Client: The target is a SET domain-containing protein from Palleronia.

Target sequence: MLLVKHFVSTSSIHNLGLFIGEAVIKDCPIWRFEPEYDVEIPETILDEFDDTLRHLVLDCAEYFSDRRIYRLGNDADIFMNHSETPNLIDLGDVMIAARDIAVGEELTCDYRKVHVANYRPPGERVLEIPPP

Starting binder sequence: SEEERENERKIRMIRLLGNLILRLGSMGKIKEEVAFELADRLIKVADSVSPKDSERVDRLLEHSERILVHIFPRVAKRLEDFYKRRQ

Co-folded model of the target and the binder:
């Protein structure tokens, strides 16, 4: 869940983007995992899903191999675009400002550091993660 | 209790279905027809939740609707119509 004032608008990077609605300083918490809204699914529970639902989860979930879980976020952070010079750092359960961020800036992260797994059967489309 | 555990399973399914519509929709991986199918499944589960958790369910649907308006505004309207009808 996003912890700051924000809005969704047209992005110069890609399609829609996530924009900050207030100024923040470096290290400010921007996003936090919220179990009432965000979803974690243990790998063993996912294996019990019907095939359709299981494939839908695998198409968009982040996989955390140390915990053997799938995670889906449920806030406007789904509109956050990739940058090679991101203004957010993902610490796992929280994302923080990498530097001071002025009101109206687009919030960005490095997809290579937030999406660590593209679990799909061979020959299917994978989540688009820029190469290292 | 067993009733409480079943109710929590339903609420987890509501969260999951809402997250799938939003995430897959924002990625362009599902069309509006599929989003309506998932939303109708979500509504069916939501309608079956114990009245004691009605406000909790309505907050989840309102949250999903608020974001979904950017992706599938007609699907967002269907969610809004459902939770407002219950108020």
């Amino acid at each position: 869940m996003l912890l700051v004032k924000h809005f969704v608008s047209t992005s110069s990077i890609h399609n829609l983007g996530l924009f900050i609605g207030e100024a923040v300083i470096k290290d400010c918490p921007i996003w936090r995992f919220e179990p009432e809204y965000d979803v974690e699914i243990p790998e063993t529970i996912l294996d019990e899903f019907d095939d359709t639902l299981r494939h839908l989860v695998l198409d968009c979930a982040e996989y955390f191999s140390d915990r053997r879980i799938y995670r889906l976020g449920n806030d406007a952070d789904i509109f956050m675009n990739h940058s090679e010079t991101p203004n957010l750092i993902d610490l796992g359960d929280v994302m923080i400002a990498a530097r001071d961020i002025a009101v109206g800036e687009e919030l960005t992260c490095d997809y290579r550091k937030v999406h660590v797994a593209n679990y799909r059967p061979p020959g299917e489309r994978v989540l688009e993660i820029p190469p290292p | 209790s067993e009733e409480e555990r079943e109710n929590e399973r339903k609420i987890r399914m509501i969260r999951l279905l809402g997250n799938l519509i939003l995430r897959l929709g924002s990625m362009g991986k599902i069309k509006e027809e599929v989003a309506f199918e998932l939303a109708d499944r979500l509504i069916k589960v939501a309608d079956s939740v114990s009245p004691k958790d009605s406000e909790r369910v309505d907050r989840l649907l309102e949250h999903s609707e608020r974001i979904l308006v950017h992706i599938f505004p007609r699907v967002a309207k269907r969610l809004e119509d459902f939770y407002k009808r219950r108020q």

Consultant: All the structures and binding outcomes we discuss are computed predictions, not laboratory measurements.

Client: What does L24F do in the binder's first helix?

Consultant: It is predicted to be tolerated, with no real change. L24 lies against the target's L56, D59 and C60. The phenylalanine keeps L56 and C60 but loses D59, suggesting room for a larger hydrophobic group but no reward. The starting sequence remains the working design.

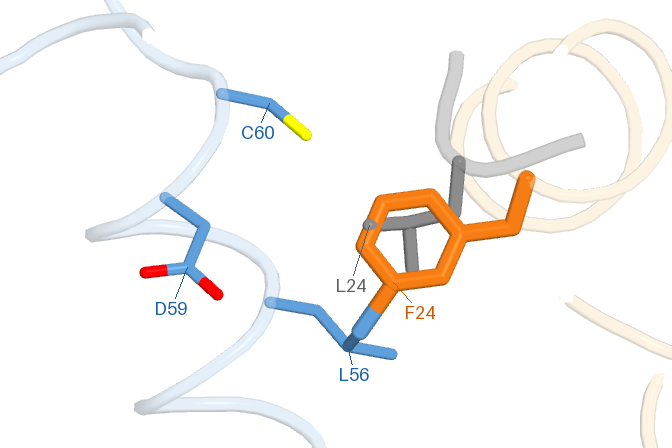
L24F beside target L56, D59 and C60, with the old side chain gray, the new one orange and the target's residues blue. These views use one predicted model apiece and draw its polar contacts as dashes; the text goes by what most predictions agree on, which may be fewer bonds.

Client: And L20I in helix 1, K29L in the following loop and I67D in helix 3?

Consultant: The predicted effect is strongly negative, so they are dropped. Position 20 keeps target L56 and V57 but loses L72, and position 29 gives up its hydrogen bond to the target's D59 backbone. D67 bonds to the target's A76 backbone, but loses F79 and puts a negative charge near D75. That repulsion plausibly contributes, though no substitution is isolated.

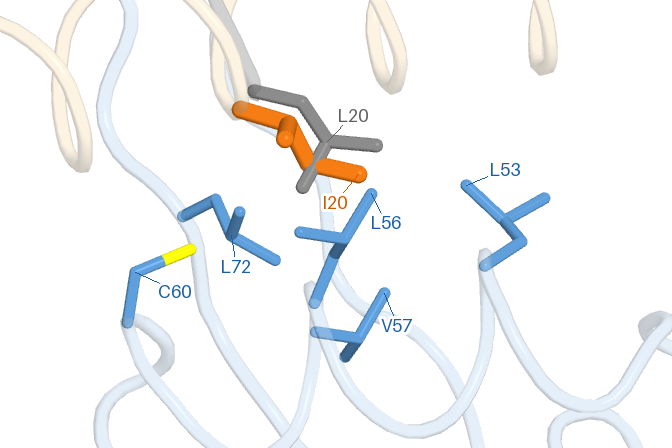
L20I with target L53, L56, V57, C60 and L72.

Client: What about G18A, in helix 1?

Consultant: It is computed to be highly favorable and enters the working design. Glycine and alanine both only graze target N74, so direct contact doesn't explain the gain. Alanine favors a helix more than glycine does and may steady this one. Nearby, binder R15 gains a hydrogen bond to the target's P35 backbone, L22 reaches N74, and R23 reaches L72.

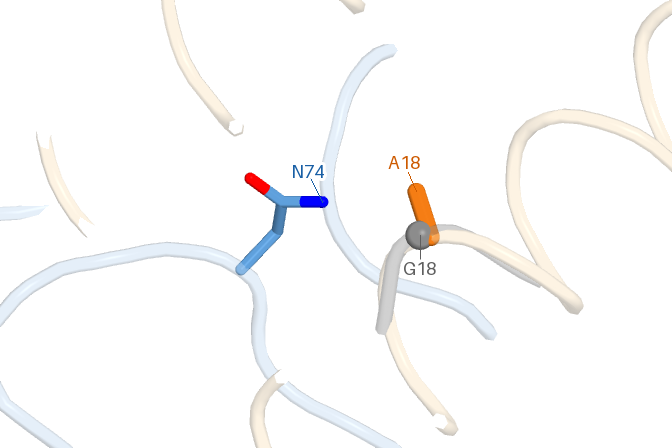
G18A beside target N74.

Client: How do R41V in helix 2 and R56N and S64D in helix 3 fare?

Consultant: They are predicted to be severely damaging, with no reliable placement of the binder, and are discarded. In the working design, R41 and R56 form salt bridges with target D50 and E36, and S64 hydrogen-bonds to N74. Removing positive charges and adding a negative one probably suits this acidic surface poorly.

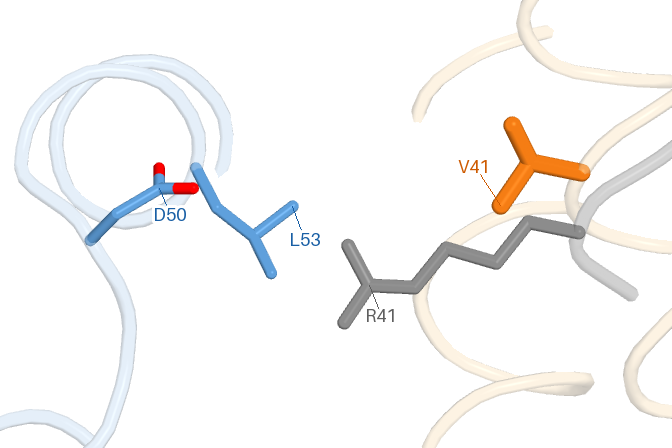
R41V with target D50 and L53.

Client: What happens with R23K in helix 1, plus S64T and I67V in helix 3?

Consultant: The predicted effect is positive, and all are carried forward. K23 rests on target C60 and L72 as the arginine does, and T64 preserves the hydrogen bond to N74. The smaller V67 holds D75, A76 and I78 while letting go of F79. These conservative swaps keep most contacts, which leaves the source of the gain unclear.

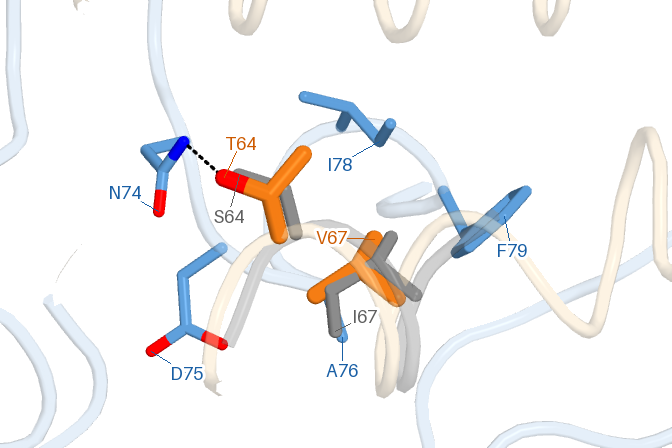
I67V and S64T with target N74, D75, A76, I78 and F79.

Client: Suppose the step is L16Q, K29E and H63N?

Consultant: That is computed to be very unfavorable, and the binder sits differently. In helix 1, position 16 leaves target F49 for N74. Loop position 29 trades the D59 backbone for T52 and H55, and position 63 in helix 3 loses M1, Y37 and D75. Losing a hydrophobic anchor or placing glutamate near D59 could drive the shift. The working design stays.

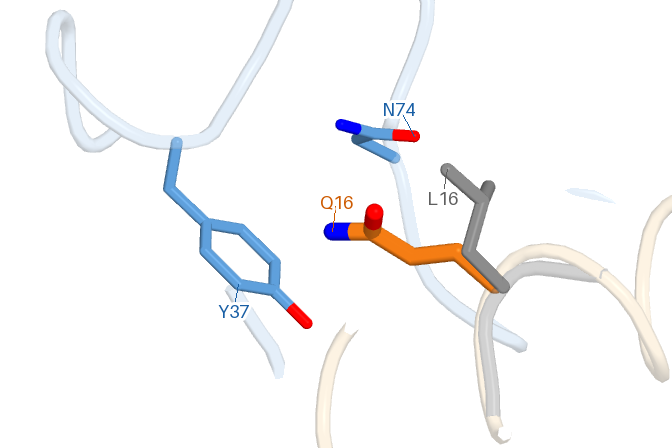
L16Q with target Y37 and N74, the old binder laid onto the new pose.

Client: And L16W with H63Q and I71V?

Consultant: The predicted effect is sharply negative, and none is kept. No dependable complex emerges to show new contacts. The step alters L16 against target F49, H63 against M1, Y37 and D75, and helix 3's I71 against F79. Tryptophan may crowd its site and valine may fall short of F79, but both are conjecture.

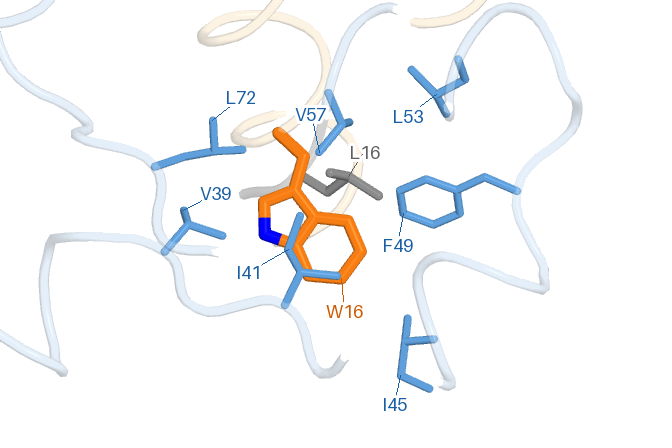
L16W among target V39, I41, I45, F49, L53, V57 and L72.

Client: What comes of N19Y and L22F in helix 1, with H63F?

Consultant: They are predicted to be heavily damaging and are set aside, with the binder's position left uncertain. N19 hydrogen-bonds to target N74 and to the backbones of Y37 and L72, an arrangement a bulky tyrosine is unlikely to reproduce. The phenylalanines add further bulk, at 22 beside target N74 and at 63 beside Y37.

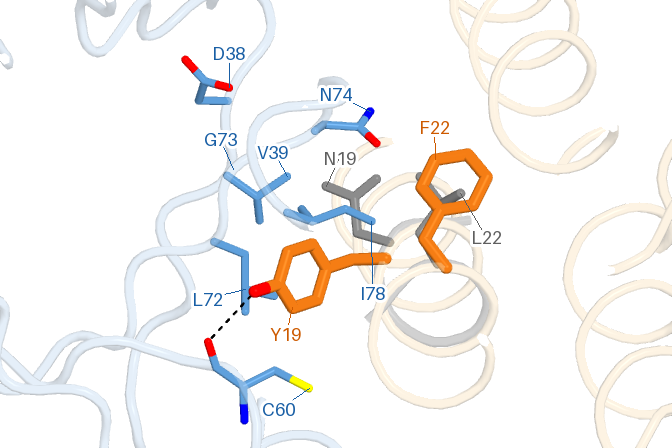
N19Y and L22F with target D38, V39, C60, L72, G73, N74 and I78.

Client: How about R15K and L20R in helix 1, with L60I in helix 3?

Consultant: The combination is predicted to be tolerated but brings no gain, so the working design stands. K15 loses the arginine's salt bridge to target E36, yet bonds to the P35 and D38 backbones. R20 exchanges V57 and L72 for T52 and L53 while keeping L56, perhaps using its long carbon stem in place of leucine. I60 still touches target Y37.

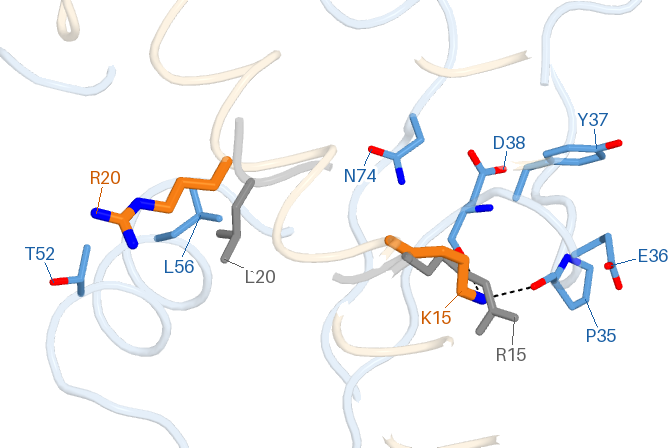
R15K and L20R with target P35, E36, Y37, D38, T52, L56 and N74.

Client: What do L22I, V34Q and V67I do together?

Consultant: They are computed to be unfavorable and are not adopted. Position 22 moves from target N74 to I78, while position 67 regains F79 and loses I78. Position 34, in helix 2, has no lasting target contact either way. Isoleucine's branching may suit helix 1 less than leucine does, but the contacts offer no clear cause.

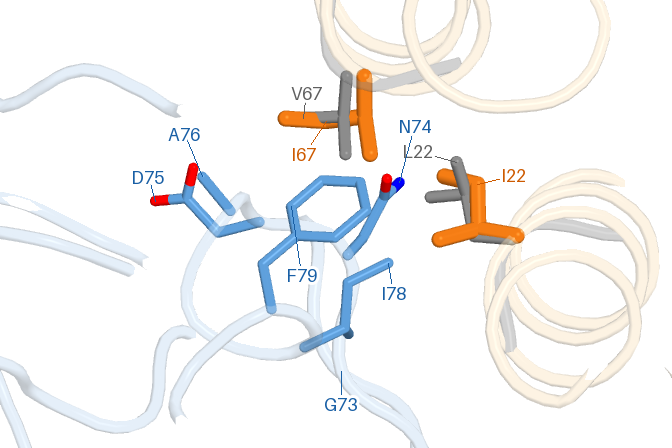
V67I and L22I with target G73, N74, D75, A76, I78 and F79.

Client: And N19L, K29S and L60D?

Consultant: Their predicted effect is strongly negative, with no trustworthy binding arrangement, so they are left out. Leucine is close to N19 in size, but its side chain cannot hydrogen-bond. As with tyrosine, losing the amide may matter. The step also shortens K29, which reaches the target's D59 backbone, and puts a charge where L60 meets target Y37.

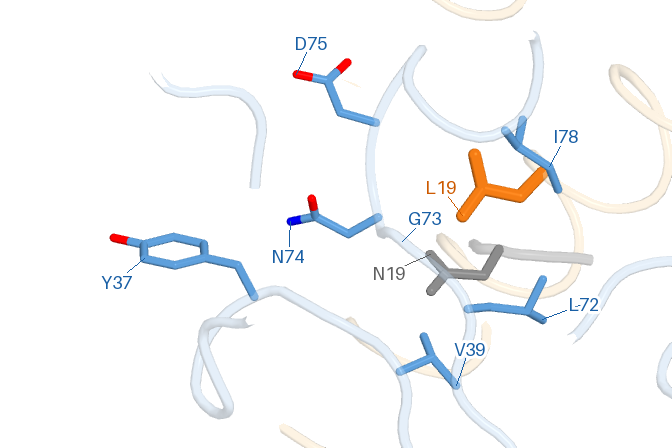
N19L with target Y37, V39, L72, G73, N74, D75 and I78.

Client: What is the outcome for R15Y, R41W and V67L?

Consultant: This set is predicted to be very damaging, leaving no credible pose, and is rejected. Tyrosine cannot form R15's salt bridge with target E36. Tryptophan replaces R41, which here only brushes D50 and L53, and leucine reshapes the side chain facing D75, A76 and I78. Added bulk and lost positive charge are both plausible causes.

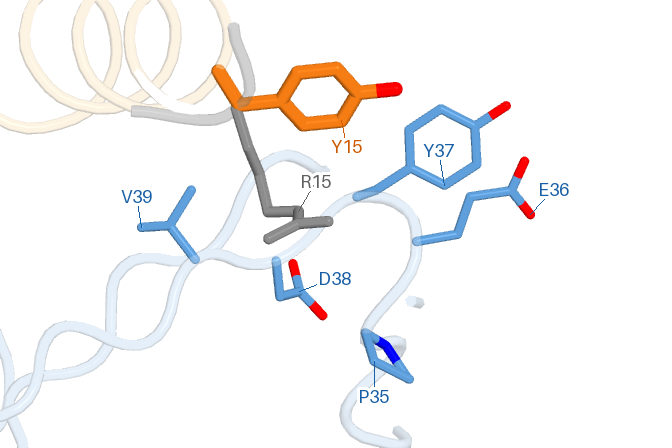
R15Y with target P35, E36, Y37, D38 and V39.

Client: What about R15N, K23R and R56A?

Consultant: The step is computed to be markedly unfavorable and is not retained. N15 touches only target V39, losing P35, E36 and Y37, and A56 loses its hold on E36 too. R23 keeps C60 and L72 and adds I78. The tolerated R15K variant retains a positive charge and R56, so leaving E36 with neither partner is a likely cost here.

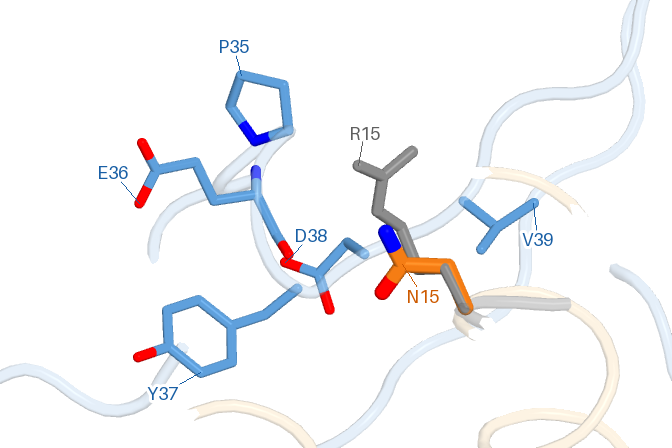
R15N with target P35, E36, Y37, D38 and V39.

Client: How does the design respond to R12F in helix 1, I43E in helix 2 and H63N?

Consultant: These are predicted to be advantageous and join the working design. R12 has no stable target contact, whereas F12 settles against the hydrophobic V39 and F49. N63 gives up target M1 and D75, keeps Y37, and hydrogen-bonds to N74 and its backbone. Position 43 makes no steady contact before or after. Either new interaction could help, and H63N's earlier poor showing may reflect its companions, L16Q and K29E.

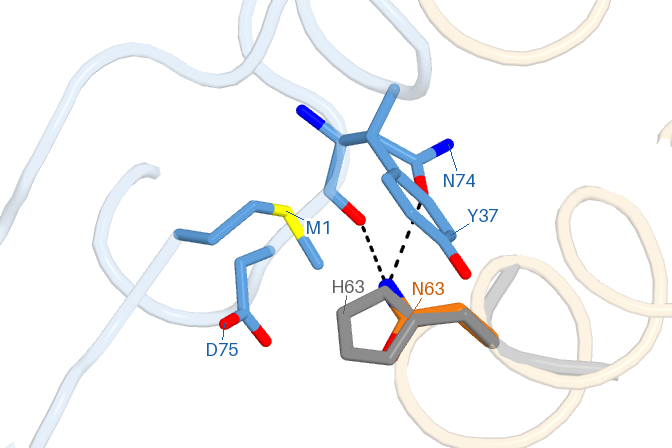
H63N with target M1, Y37, N74 and D75.

Client: And L38I and R41M in helix 2, with N63D?

Consultant: The predicted effect is severely negative and the pose is unresolved, so none is taken up. L38 rests on target L56, and methionine cannot replace R41's salt bridge to D50. Aspartate at 63 lacks asparagine's side-chain hydrogen-bond donor and brings negative charge toward target D75, a plausible mismatch.

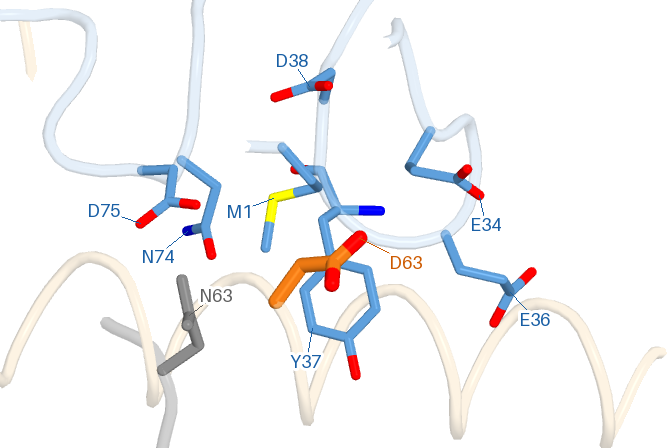
N63D with target M1, E34, E36, Y37, D38, N74 and D75, the variant laid onto the earlier design's pose.

Client: What about L24Y and M27N in helix 1, with R56F?

Consultant: They are computed to be highly unfavorable and are dropped. Y24 keeps target L56 and C60, much as phenylalanine does. N27, however, loses methionine's contact with P122 and hardly reaches C60. F56 lies against E36 and Y37 without the salt bridge, and binder K29 loses its bond to D59. Those losses seem likelier causes than the ring at 24.

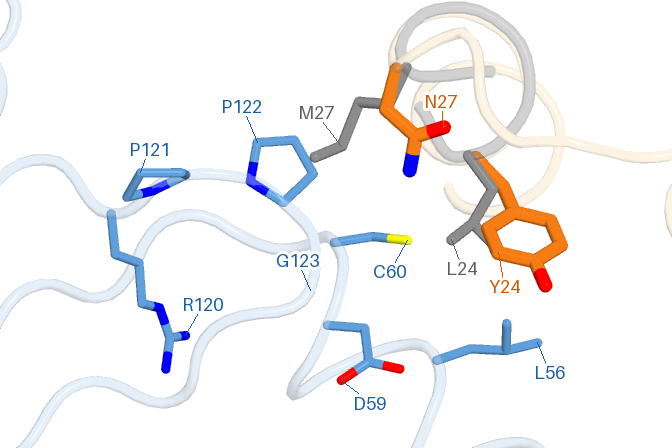
L24Y and M27N with target L56, D59, C60, R120, P121, P122 and G123.

Client: Which design is best overall?

Consultant: The one carrying R12F, G18A, R23K, I43E, H63N, S64T and I67V. Its predicted binding is far better than the start's, and its interface is modelled with confidence.

Final sequence: SEEERENERKIFMIRLLANLILKLGSMGKIKEEVAFELADRLEKVADSVSPKDSERVDRLLENTERVLVHIFPRVAKRLEDFYKRRQ

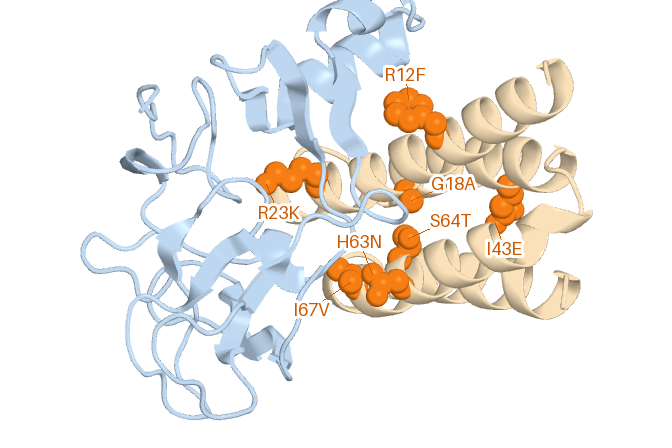
The whole final complex, with the target pale blue, the binder pale orange and side chains that differ from the start as orange spheres.

Client: So what does this target want from a binder?

Consultant: The predictions favor a steady first helix, with alanine at 18, the only gain traced to a single substitution. Its hydrophobic face uses F12 and L16 against target F49, M13 against L53, and L20, L24 and M27 along L56, V57 and C60. A variant with phenylalanine at 24 is tolerated, as is one with arginine at 20.

Around target N74, they favor small, neutral hydrogen-bonding side chains at binder positions 19, 63 and 64. Beyond these, hydrophobic V67 and I71 meet target I78 and F79 respectively. Positive side chains suit the acidic regions: binder 15 and 56 near E36, 41 near D50, and 29 near D59.

The predictions argue against stripping those charges, replacing N19 or L16, or putting aspartate at 60, 63, 64 or 67. These warnings all come from combined substitutions, so each is an inference about the individual position.